Client: The target is a 4Fe-4S Mo/W bis-MGD-type domain-containing protein from Eggerthellaceae, possibly just one domain of it: MASVRHFTCVSCPIGCELDVAVDDEGAVASVAGNTCKRGITYAIDEVTDPKRVLTSLVRVDGRTMPASVRSASAVPKALIPDCIEALRSVDIMPPVRIGDVVLANVCGTGVDVIATRNMD

The starting design is a 93-residue minibinder: SSESERESAKEMLKAMLDSVKEFEEEDDVDEAALEKLAEKLEGQVIEYITESNFKVGREIMRAINKALIEDDPKEAIEVLSRELQKLLDKYFN

A model of the two together, with the target as the first chain:
Amino acid sequence: MASVRHFTCVSCPIGCELDVAVDDEGAVASVAGNTCKRGITYAIDEVTDPKRVLTSLVRVDGRTMPASVRSASAVPKALIPDCIEALRSVDIMPPVRIGDVVLANVCGTGVDVIATRNMD
Amino acid sequence: SSESERESAKEMLKAMLDSVKEFEEEDDVDEAALEKLAEKLEGQVIEYITESNFKVGREIMRAINKALIEDDPKEAIEVLSRELQKLLDKYFN
């Protein structure tokens, strides 16, 4: 049975309310509610290659507190488990500064994982 | 002491689970609300976790990330609740 998913498009200031019909294979069958082609592209991307920012912790050598980290931008949801596993073995040296690249190009996404907390 | 740190971690995880269950009872769970809940929980982990309980902290982060993979926010909340309960049972029963 096909399903309908509802999104608020964030591609432009209008913020169209989109209704997206998704078939049993998970592909986009139709998009309604868009005022421009950006809404269609947004809906397809959200259904076929959904993304989000990941957050995790990495060990800081010689410190009692770990460093918090996040992906610099959204990464494909399907790769998040692999990205988290890649971070498991990452240890970093103090000092840590917000924005420091902790792991470059995580899992081939083109996205760096960066520190989100300063640690002396 | 390690017993004090263990008890604090247990209480943090219980508080997290309570927060998630309250959120699960709401009718209008959307992606934005789920993201705010996740940020709150992540912040609690970051503030609390030390070297002595690092493994628990990473497992909580993994549970949050696992939940946020779900496309449906209501499903995501159910996953988060189950994963946090598993961790509470695993480490503090």
């Amino acid at each position: 049975m096909a399903s309908v998913r509802h999104f608020t498009c964030v591609s432009c200031p209008i913020g169209c309310e989109l209704d997206v019909a998704v078939d049993d294979e998970g592909a986009v069958a139709s998009v309604a509610g868009n005022t421009c082609k950006r809404g269609i592209t947004y809906a397809i991307d959200e259904v076929t290659d959904p993304k989000r920012v990941l957050t995790s912790l990495v060990r800081v050598d010689g410190r009692t507190m770990p460093a918090s980290v996040r992906s610099a931008s959204a990464v494909p949801k399907a790769l998040i488990p692999d990205c988290i596993e890649a971070l498991r073995s990452v240890d970093i040296m103090p000092p840590v500064r917000i924005g420091d690249v902790v792991l470059a190009n995580v899992c081939g996404t083109g996205v760096d994982v960066i520190a989100t907390r300063n640690m002396d | 002491s390690s017993e004090s740190e263990r008890e604090s971690a247990k209480e943090m995880l219980k508080a997290m689970l309570d927060s998630v269950k309250e959120f699960e009872e709401e009718d209008d769970v959307d992606e934005a609300a789920l993201e705010k809940l996740a940020e709150k929980l992540e912040g609690q982990v970051i503030e609390y976790i030390t070297e002595s309980n690092f493994k628990v902290g990473r497992e909580i982060m993994r549970a949050i990330n696992k939940a946020l993979i779900e496309d449906d926010p209501k499903e995501a909340i159910e996953v988060l609740s189950r994963e946090l309960q598993k961790l509470l049972d695993k480490y503090f029963n």

Where do they meet?

Consultant: The binder's second and third helices, and the loop joining them, cover the target's strand at T55 to V58. Around it lie target loop residues R52, R59 and T64 to P66, and a helical surface running from K77 to R88. All structures and outcomes here are model predictions, with no experimental testing behind them.

Client: Take the binder mutant with E42D and R58P. E42 rests on target T55, while R58 hydrogen-bonds to the backbone of target L57 and leans on R88.

Consultant: Predicted binding is greatly reduced, and no reliable complex emerges. Proline probably disrupts helix 3 as well as removing the hydrogen bond, though the shorter D42 may contribute.

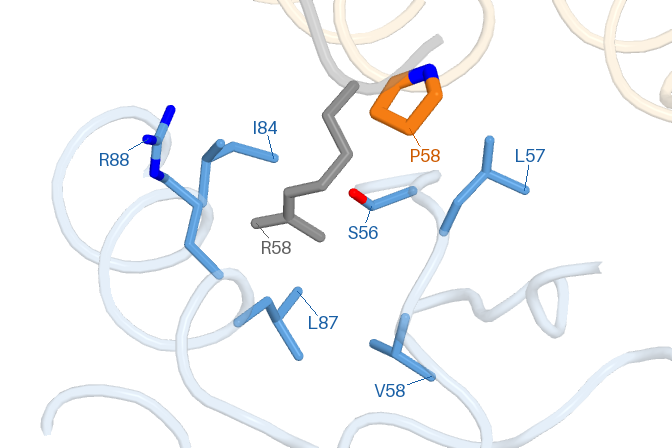
R58P near target S56, L57, V58 and R88, with the old side chain gray, the new one orange and target residues blue. Dashes in these pictures mark polar contacts in a single prediction; the description keeps to bonds found in a majority of the models.

Client: What about Q44F with T50K? Q44, in helix 2, has no stable target contact, and loop residue T50 only grazes target T64, M65 and P66.

Consultant: This mutant comes out far ahead in the prediction and becomes the working design. K50 lies against target M65, plausibly using its long hydrocarbon stem. F44 stays off the target, but the two effects cannot be separated.

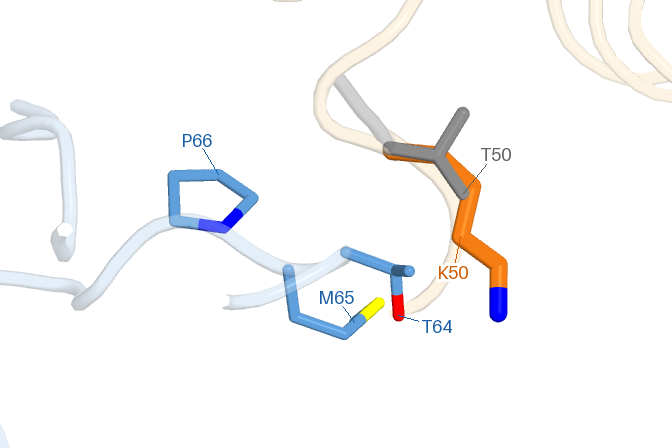
T50K beside target T64, M65 and P66.

Client: Then add E51D, K55E and E70Q. Loop residue E51 forms a salt bridge with target R59 and a backbone hydrogen bond with T64, packing against both. K55 has no regular partner, and E70 brushes target K77.

Consultant: Predicted binding is improved, so all three join the working design. D51 keeps the bridge and the T64 contacts, while E55 and Q70 add no firm contact. Binder I69 gains packing on target K77 as D71 loses its bridge there. Replacing lysine with glutamate may suit this arginine-rich surface, but no single mutation can be credited.

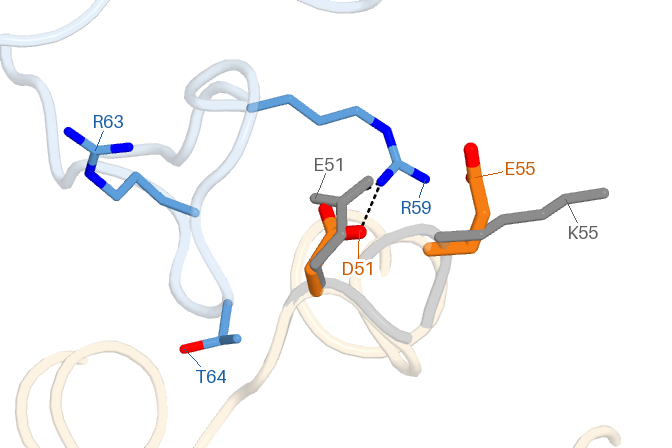
E51D and K55E, with target R59, R63 and T64.

Client: And I49A? That loop isoleucine lightly touches target L57, M65 and P66.

Consultant: Predicted binding is weaker. Alanine also makes only glancing contact, and binder D51 loses its bridge to target R59. The isoleucine's bulk may help hold the loop in position.

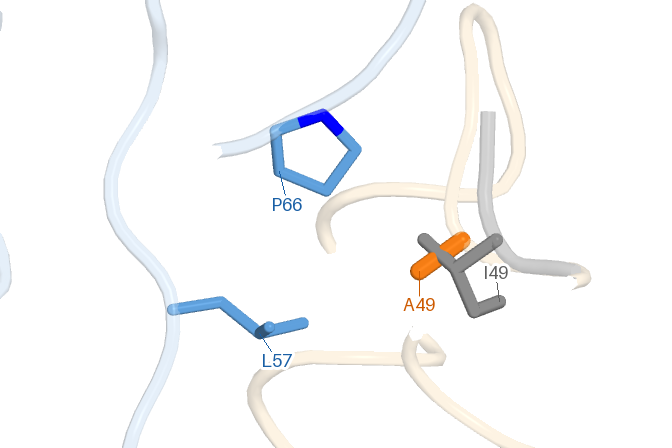
I49A with target L57 and P66.

Client: How does the mutant with E31D, E42R and D51S fare? E31 pairs with target R52, E42 sits on target T55, and D51 engages target R59 and T64.

Consultant: It falls far behind in the prediction. D31 loses contact, and R42 stays on T55. S51 hydrogen-bonds to the target backbone at R63 and T64 but cannot bridge to R59. Binder E35 also loses its bridge to R52. Removing acids and adding an arginine probably suits this basic surface poorly.

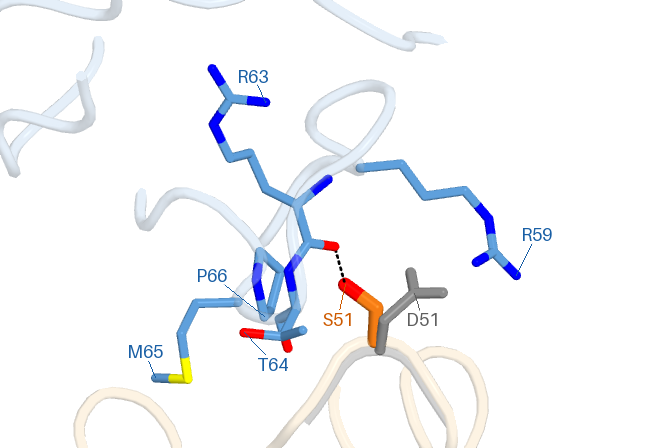
D51S among target R59, R63, T64 and P66.

Client: Consider L68R with D71E. L68, in helix 3, packs against target R52, and D71 skims target R5 and K77.

Consultant: Predicted binding is much weaker. R68 hydrogen-bonds to target T55 instead, E71 hardly reaches K77, and the bridge from binder E35 to R52 disappears. Leucine can cushion an arginine's stem, whereas another arginine brings repulsion, so I suspect L68R, though it is not isolated.

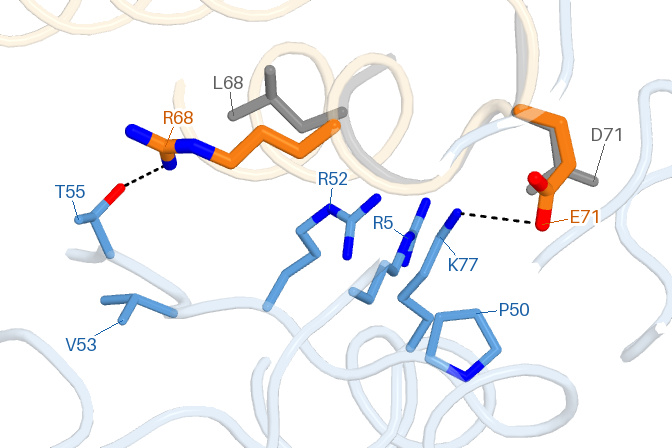
L68R and D71E near target R5, R52, T55 and K77.

Client: What happens with K50S, where the lysine lies against target M65?

Consultant: Predicted binding drops sharply. Serine leaves M65 and just grazes target T64, and binder M61 slips off target T55. Position 50 appears to need enough reach to cover the methionine.

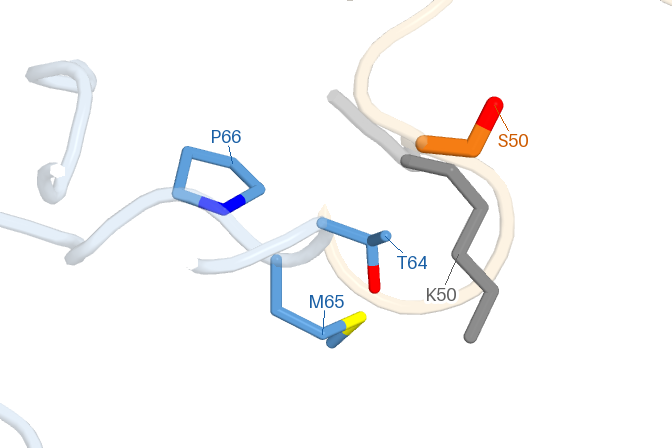
K50S beside target T64, M65 and P66.

Client: And M61T? This helix 3 methionine spans target T55, S56 and L57.

Consultant: That mutant lands well behind in the prediction. Threonine reaches only S56, and binder R62 and L68 lose their packing on target I84 and R52. A long, flexible side chain probably fits along this strand better than a short, branched one.

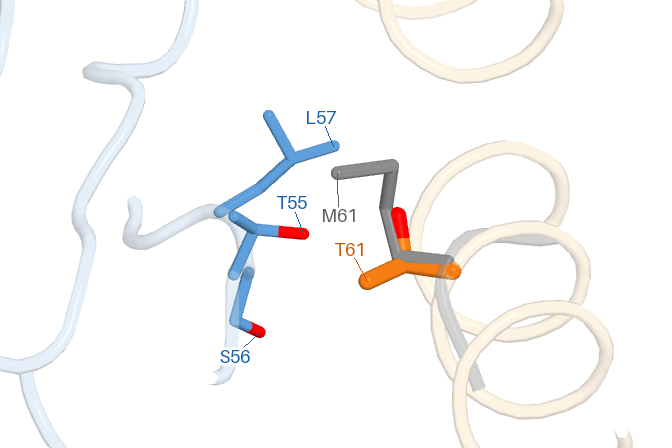
M61T against target T55, S56 and L57.

Client: Suppose we combine R62G and I69E. R62 lies on target I84 and pairs with E85, while I69 covers target K77, I80 and P81.

Consultant: Predicted binding is greatly reduced. Both replacements make only faint contact, and a new bridge from binder E55 to target R88 does not compensate. Glycine can loosen a helix, and glutamate is a poor match for a largely nonpolar patch, so either could be responsible.

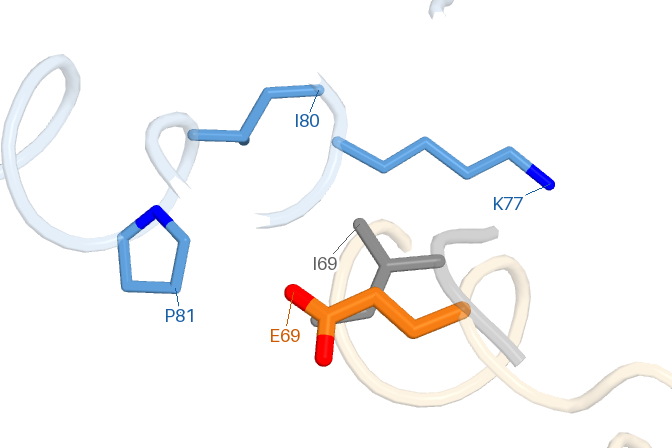
I69E facing target K77, I80 and P81.

Client: What does K50Y do to the position where lysine contacts target M65?

Consultant: Predicted binding is stronger, and Y50 enters the working design. It packs on both target T64 and M65, probably because its ring offers a broader surface. The interface also shifts: binder E31 moves from target R52 to F7, E42 picks up R52, and I49 settles on target L57. Binder M61 loses L57, and N65 loses its hydrogen bond to the target's T55 backbone.

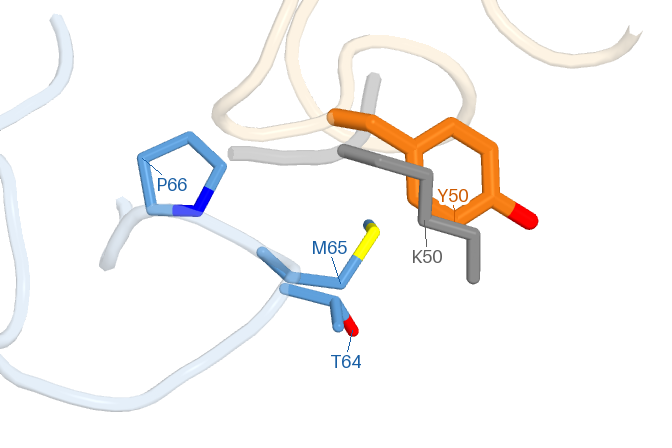
K50Y alongside target T64, M65 and P66.

Client: How about I64Y, at a helix 3 position with no consistent target contact?

Consultant: It trails by a wide margin in the prediction, with no dependable binding arrangement. Target contacts do not explain this. Tyrosine may crowd the binder's own helix packing.

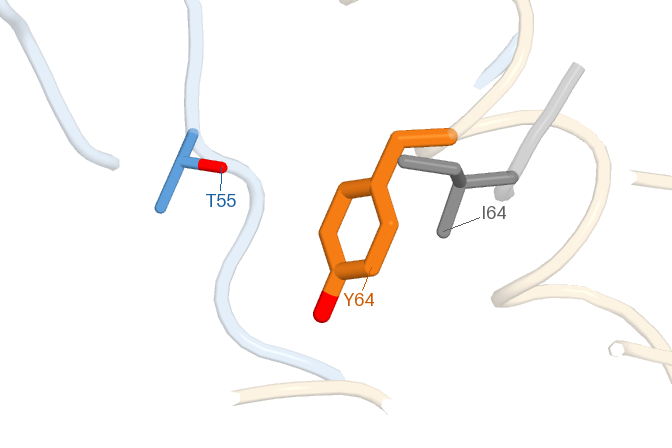
I64Y near target T55.

Client: And D28S? That loop aspartate also has no lasting contact with the target.

Consultant: Predicted binding is essentially unchanged, so the working design keeps D28. Serine stays off the target too. Binder E31 and I49 lose their packing on target F7 and L57, suggesting that those contacts are not critical.

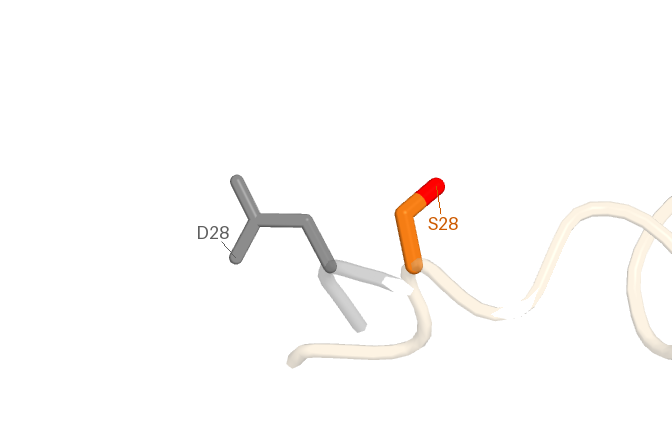
D28S, with no target residue close enough to draw.

Client: What of E31S? E31 now touches target F7 and bridges to K77, but sits near the like-charged target E46.

Consultant: Predicted binding is reduced. Serine makes no stable contact, and binder E35 loses packing on target R52 while E42 loses its bridge there. The glutamate's reach and charge seem to outweigh any repulsion from E46.

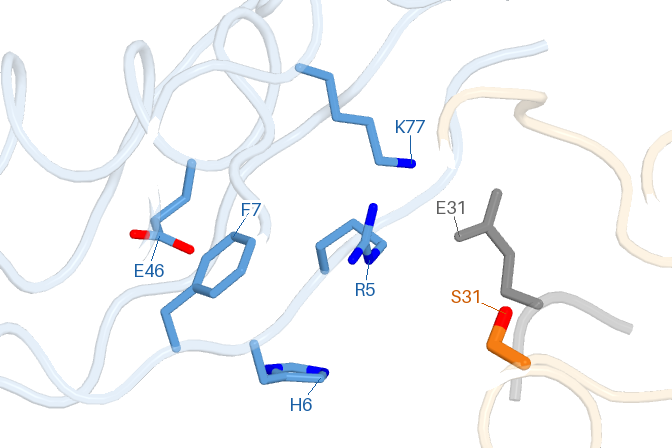
E31S with target F7, E46 and K77.

Client: Take Y50F with D51W. Y50 covers target T64 and M65, and D51 holds target R59 and T64.

Consultant: Predicted binding is far weaker, and the complex cannot be placed with confidence. Tryptophan removes the acid facing R59 and adds considerable bulk, making it the likelier cause. The value of the tyrosine hydroxyl remains unresolved.

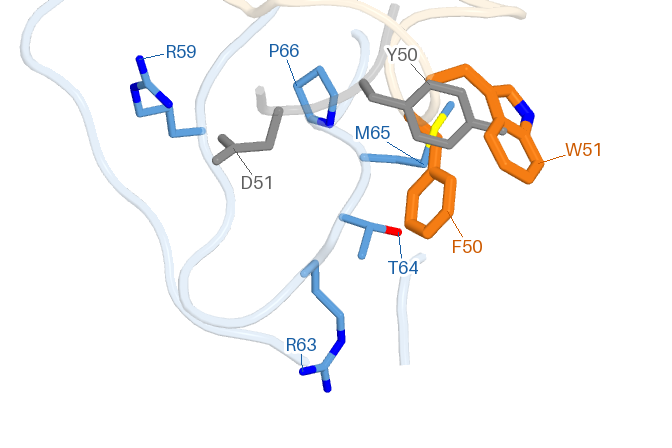
D51W and Y50F laid onto the earlier design's pose, near target R59, T64, M65 and P66.

Client: What about A38L with F54M? A38, in helix 2, just brushes target R52. F54, in helix 3, nestles among target L57, V58, R59 and P66.

Consultant: The mutant comes out far behind in the prediction, without a trustworthy pose. Methionine may fill that site less well than a rigid ring, or leucine may be too large at 38.

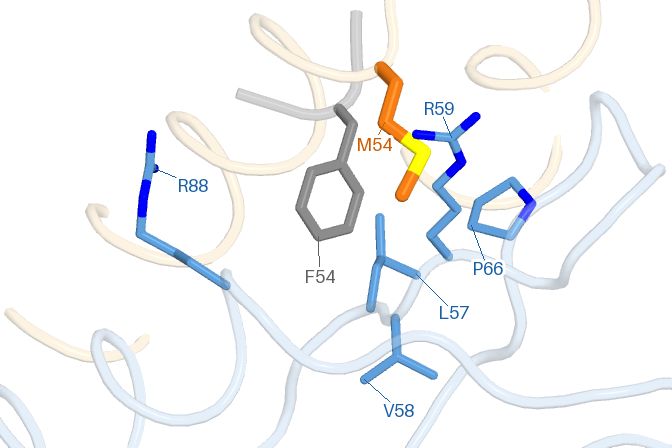
F54M among target L57, V58, R59 and P66.

Client: And Y50W, replacing the ring that sits on target T64 and M65?

Consultant: Predicted binding is greatly reduced, and no convincing complex forms. Since lysine and tyrosine both fit and serine seems too short, tryptophan probably exceeds the available space or has an unsuitable shape.

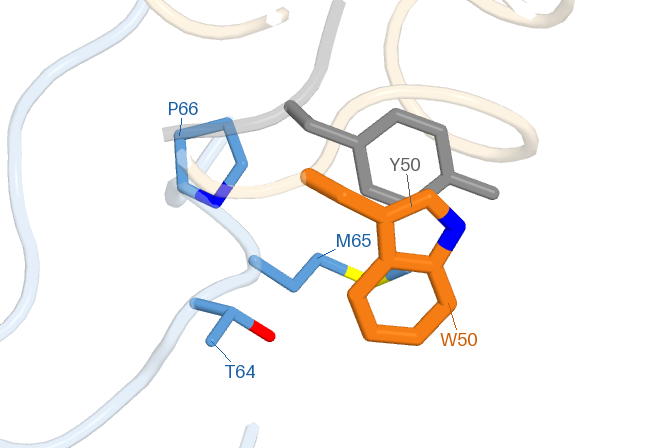
Y50W beside target T64, M65 and P66.

Client: How do E35R and R58Q fare together? E35 packs and pairs with target R52. R58 now bridges to target E85 and rests on R88 despite their like charges.

Consultant: Predicted binding is much weaker. R35 touches target V10 and R52, putting two positive charges together, and binder E42 loses its R52 bridge. Q58 still rests on R88 and hydrogen-bonds to target S56 and the L57 backbone, but gives up E85. Both lost charge pairings plausibly matter.

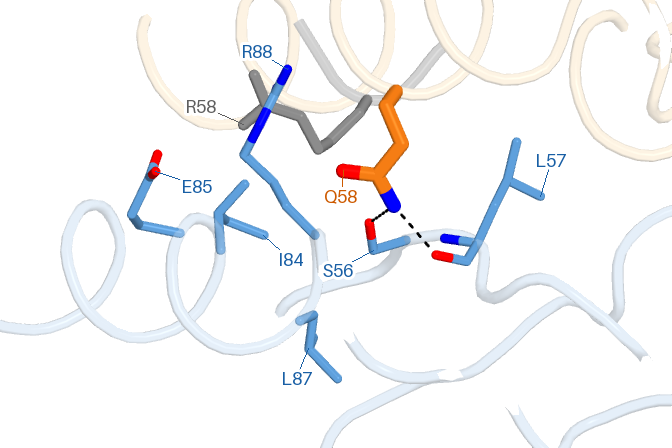
R58Q near target S56, L57, E85 and R88.

Client: What happens with A38V alone, where alanine only skims target R52?

Consultant: It finishes far behind in the prediction, with no reliable pose. Valine is bulkier and less suited to a helix. Together with the leucine mutant, this suggests that position 38 has little spare room. It also means F54M need not explain that earlier loss.

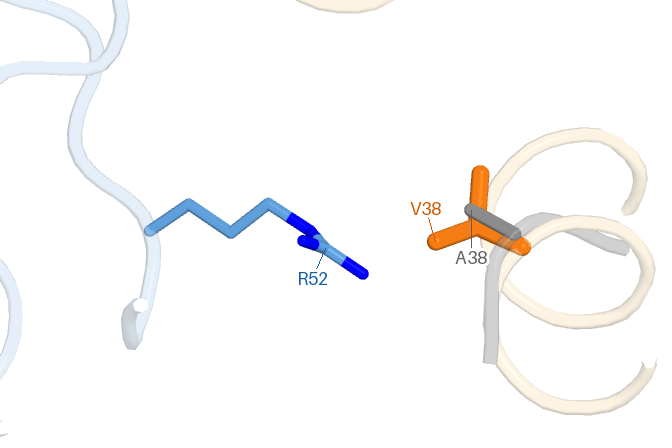
A38V laid onto the earlier design's pose, next to target R52.

Client: Consider E25G, D51E and R58Q. E25, in helix 1, is off the target. D51 engages target R59 and T64, and R58 contacts target E85 and R88.

Consultant: Predicted binding is weaker. G25 makes no contact, E51 keeps the R59 bridge and T64 backbone bond, and Q58 again trades E85 for hydrogen bonds to the strand. That trade or a glycine-loosened helix could be responsible. The milder loss hints that E35R added to the previous mutant's drop.

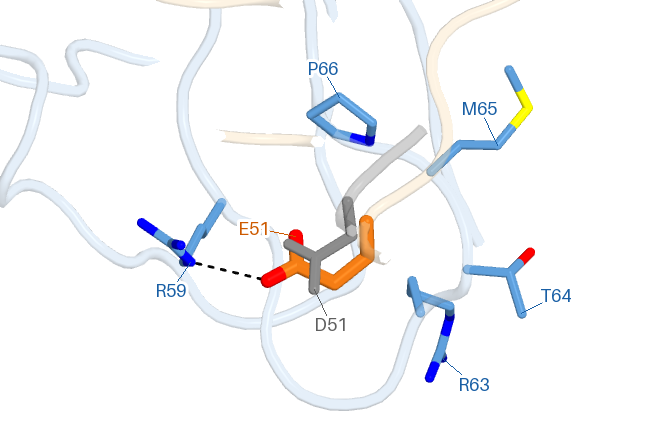
D51E with target R59, R63 and T64.

Client: Which design is best overall?

Consultant: The working design, carrying Q44F, T50Y, E51D, K55E and E70Q relative to the start. Its predicted binding is much stronger than the starting design's, and its interface is modelled with confidence. Its sequence is: SSESERESAKEMLKAMLDSVKEFEEEDDVDEAALEKLAEKLEGFVIEYIYDSNFEVGREIMRAINKALIQDDPKEAIEVLSRELQKLLDKYFN

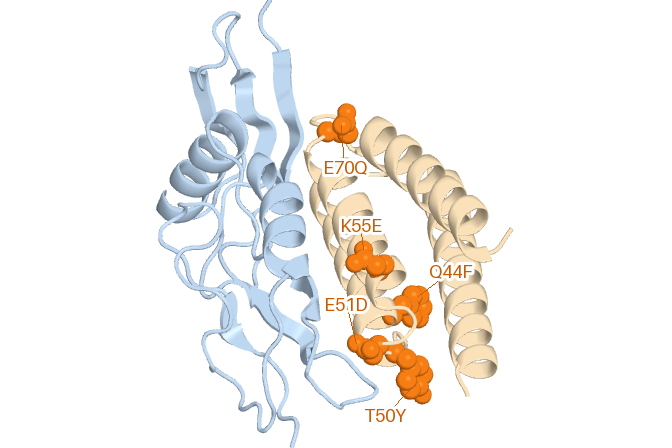
The whole final complex, with the target pale blue, the binder pale orange and side chains that differ from the start as orange spheres.

Client: So what does this target want from a binder?

Consultant: The predictions favor nonpolar packing surrounded by matched charges. Single mutations give the clearest evidence: tyrosine at binder position 50 over target T64 and M65, methionine at 61 along the target's strand, isoleucine at 49 supporting the loop, and glutamate at 31 near target K77. Alanine at 38 and isoleucine at 64 are best kept, although they hardly touch the target.

Contacts and combined mutations also support binder F54 against target L57 to R59 and P66, L68 on target R52, and I69 near target P81. They favor acids at binder positions 35 and 42 for target R52, at 51 for R59 and perhaps at 55 for R88, with arginines at 58 and 62 facing the target's helix.

The predictions argue against positive charges near target R52, proline or glycine in binder helix 3, shorter side chains at 31, 49 and 61, added bulk at 38, 51 and 64, and either serine or tryptophan at 50.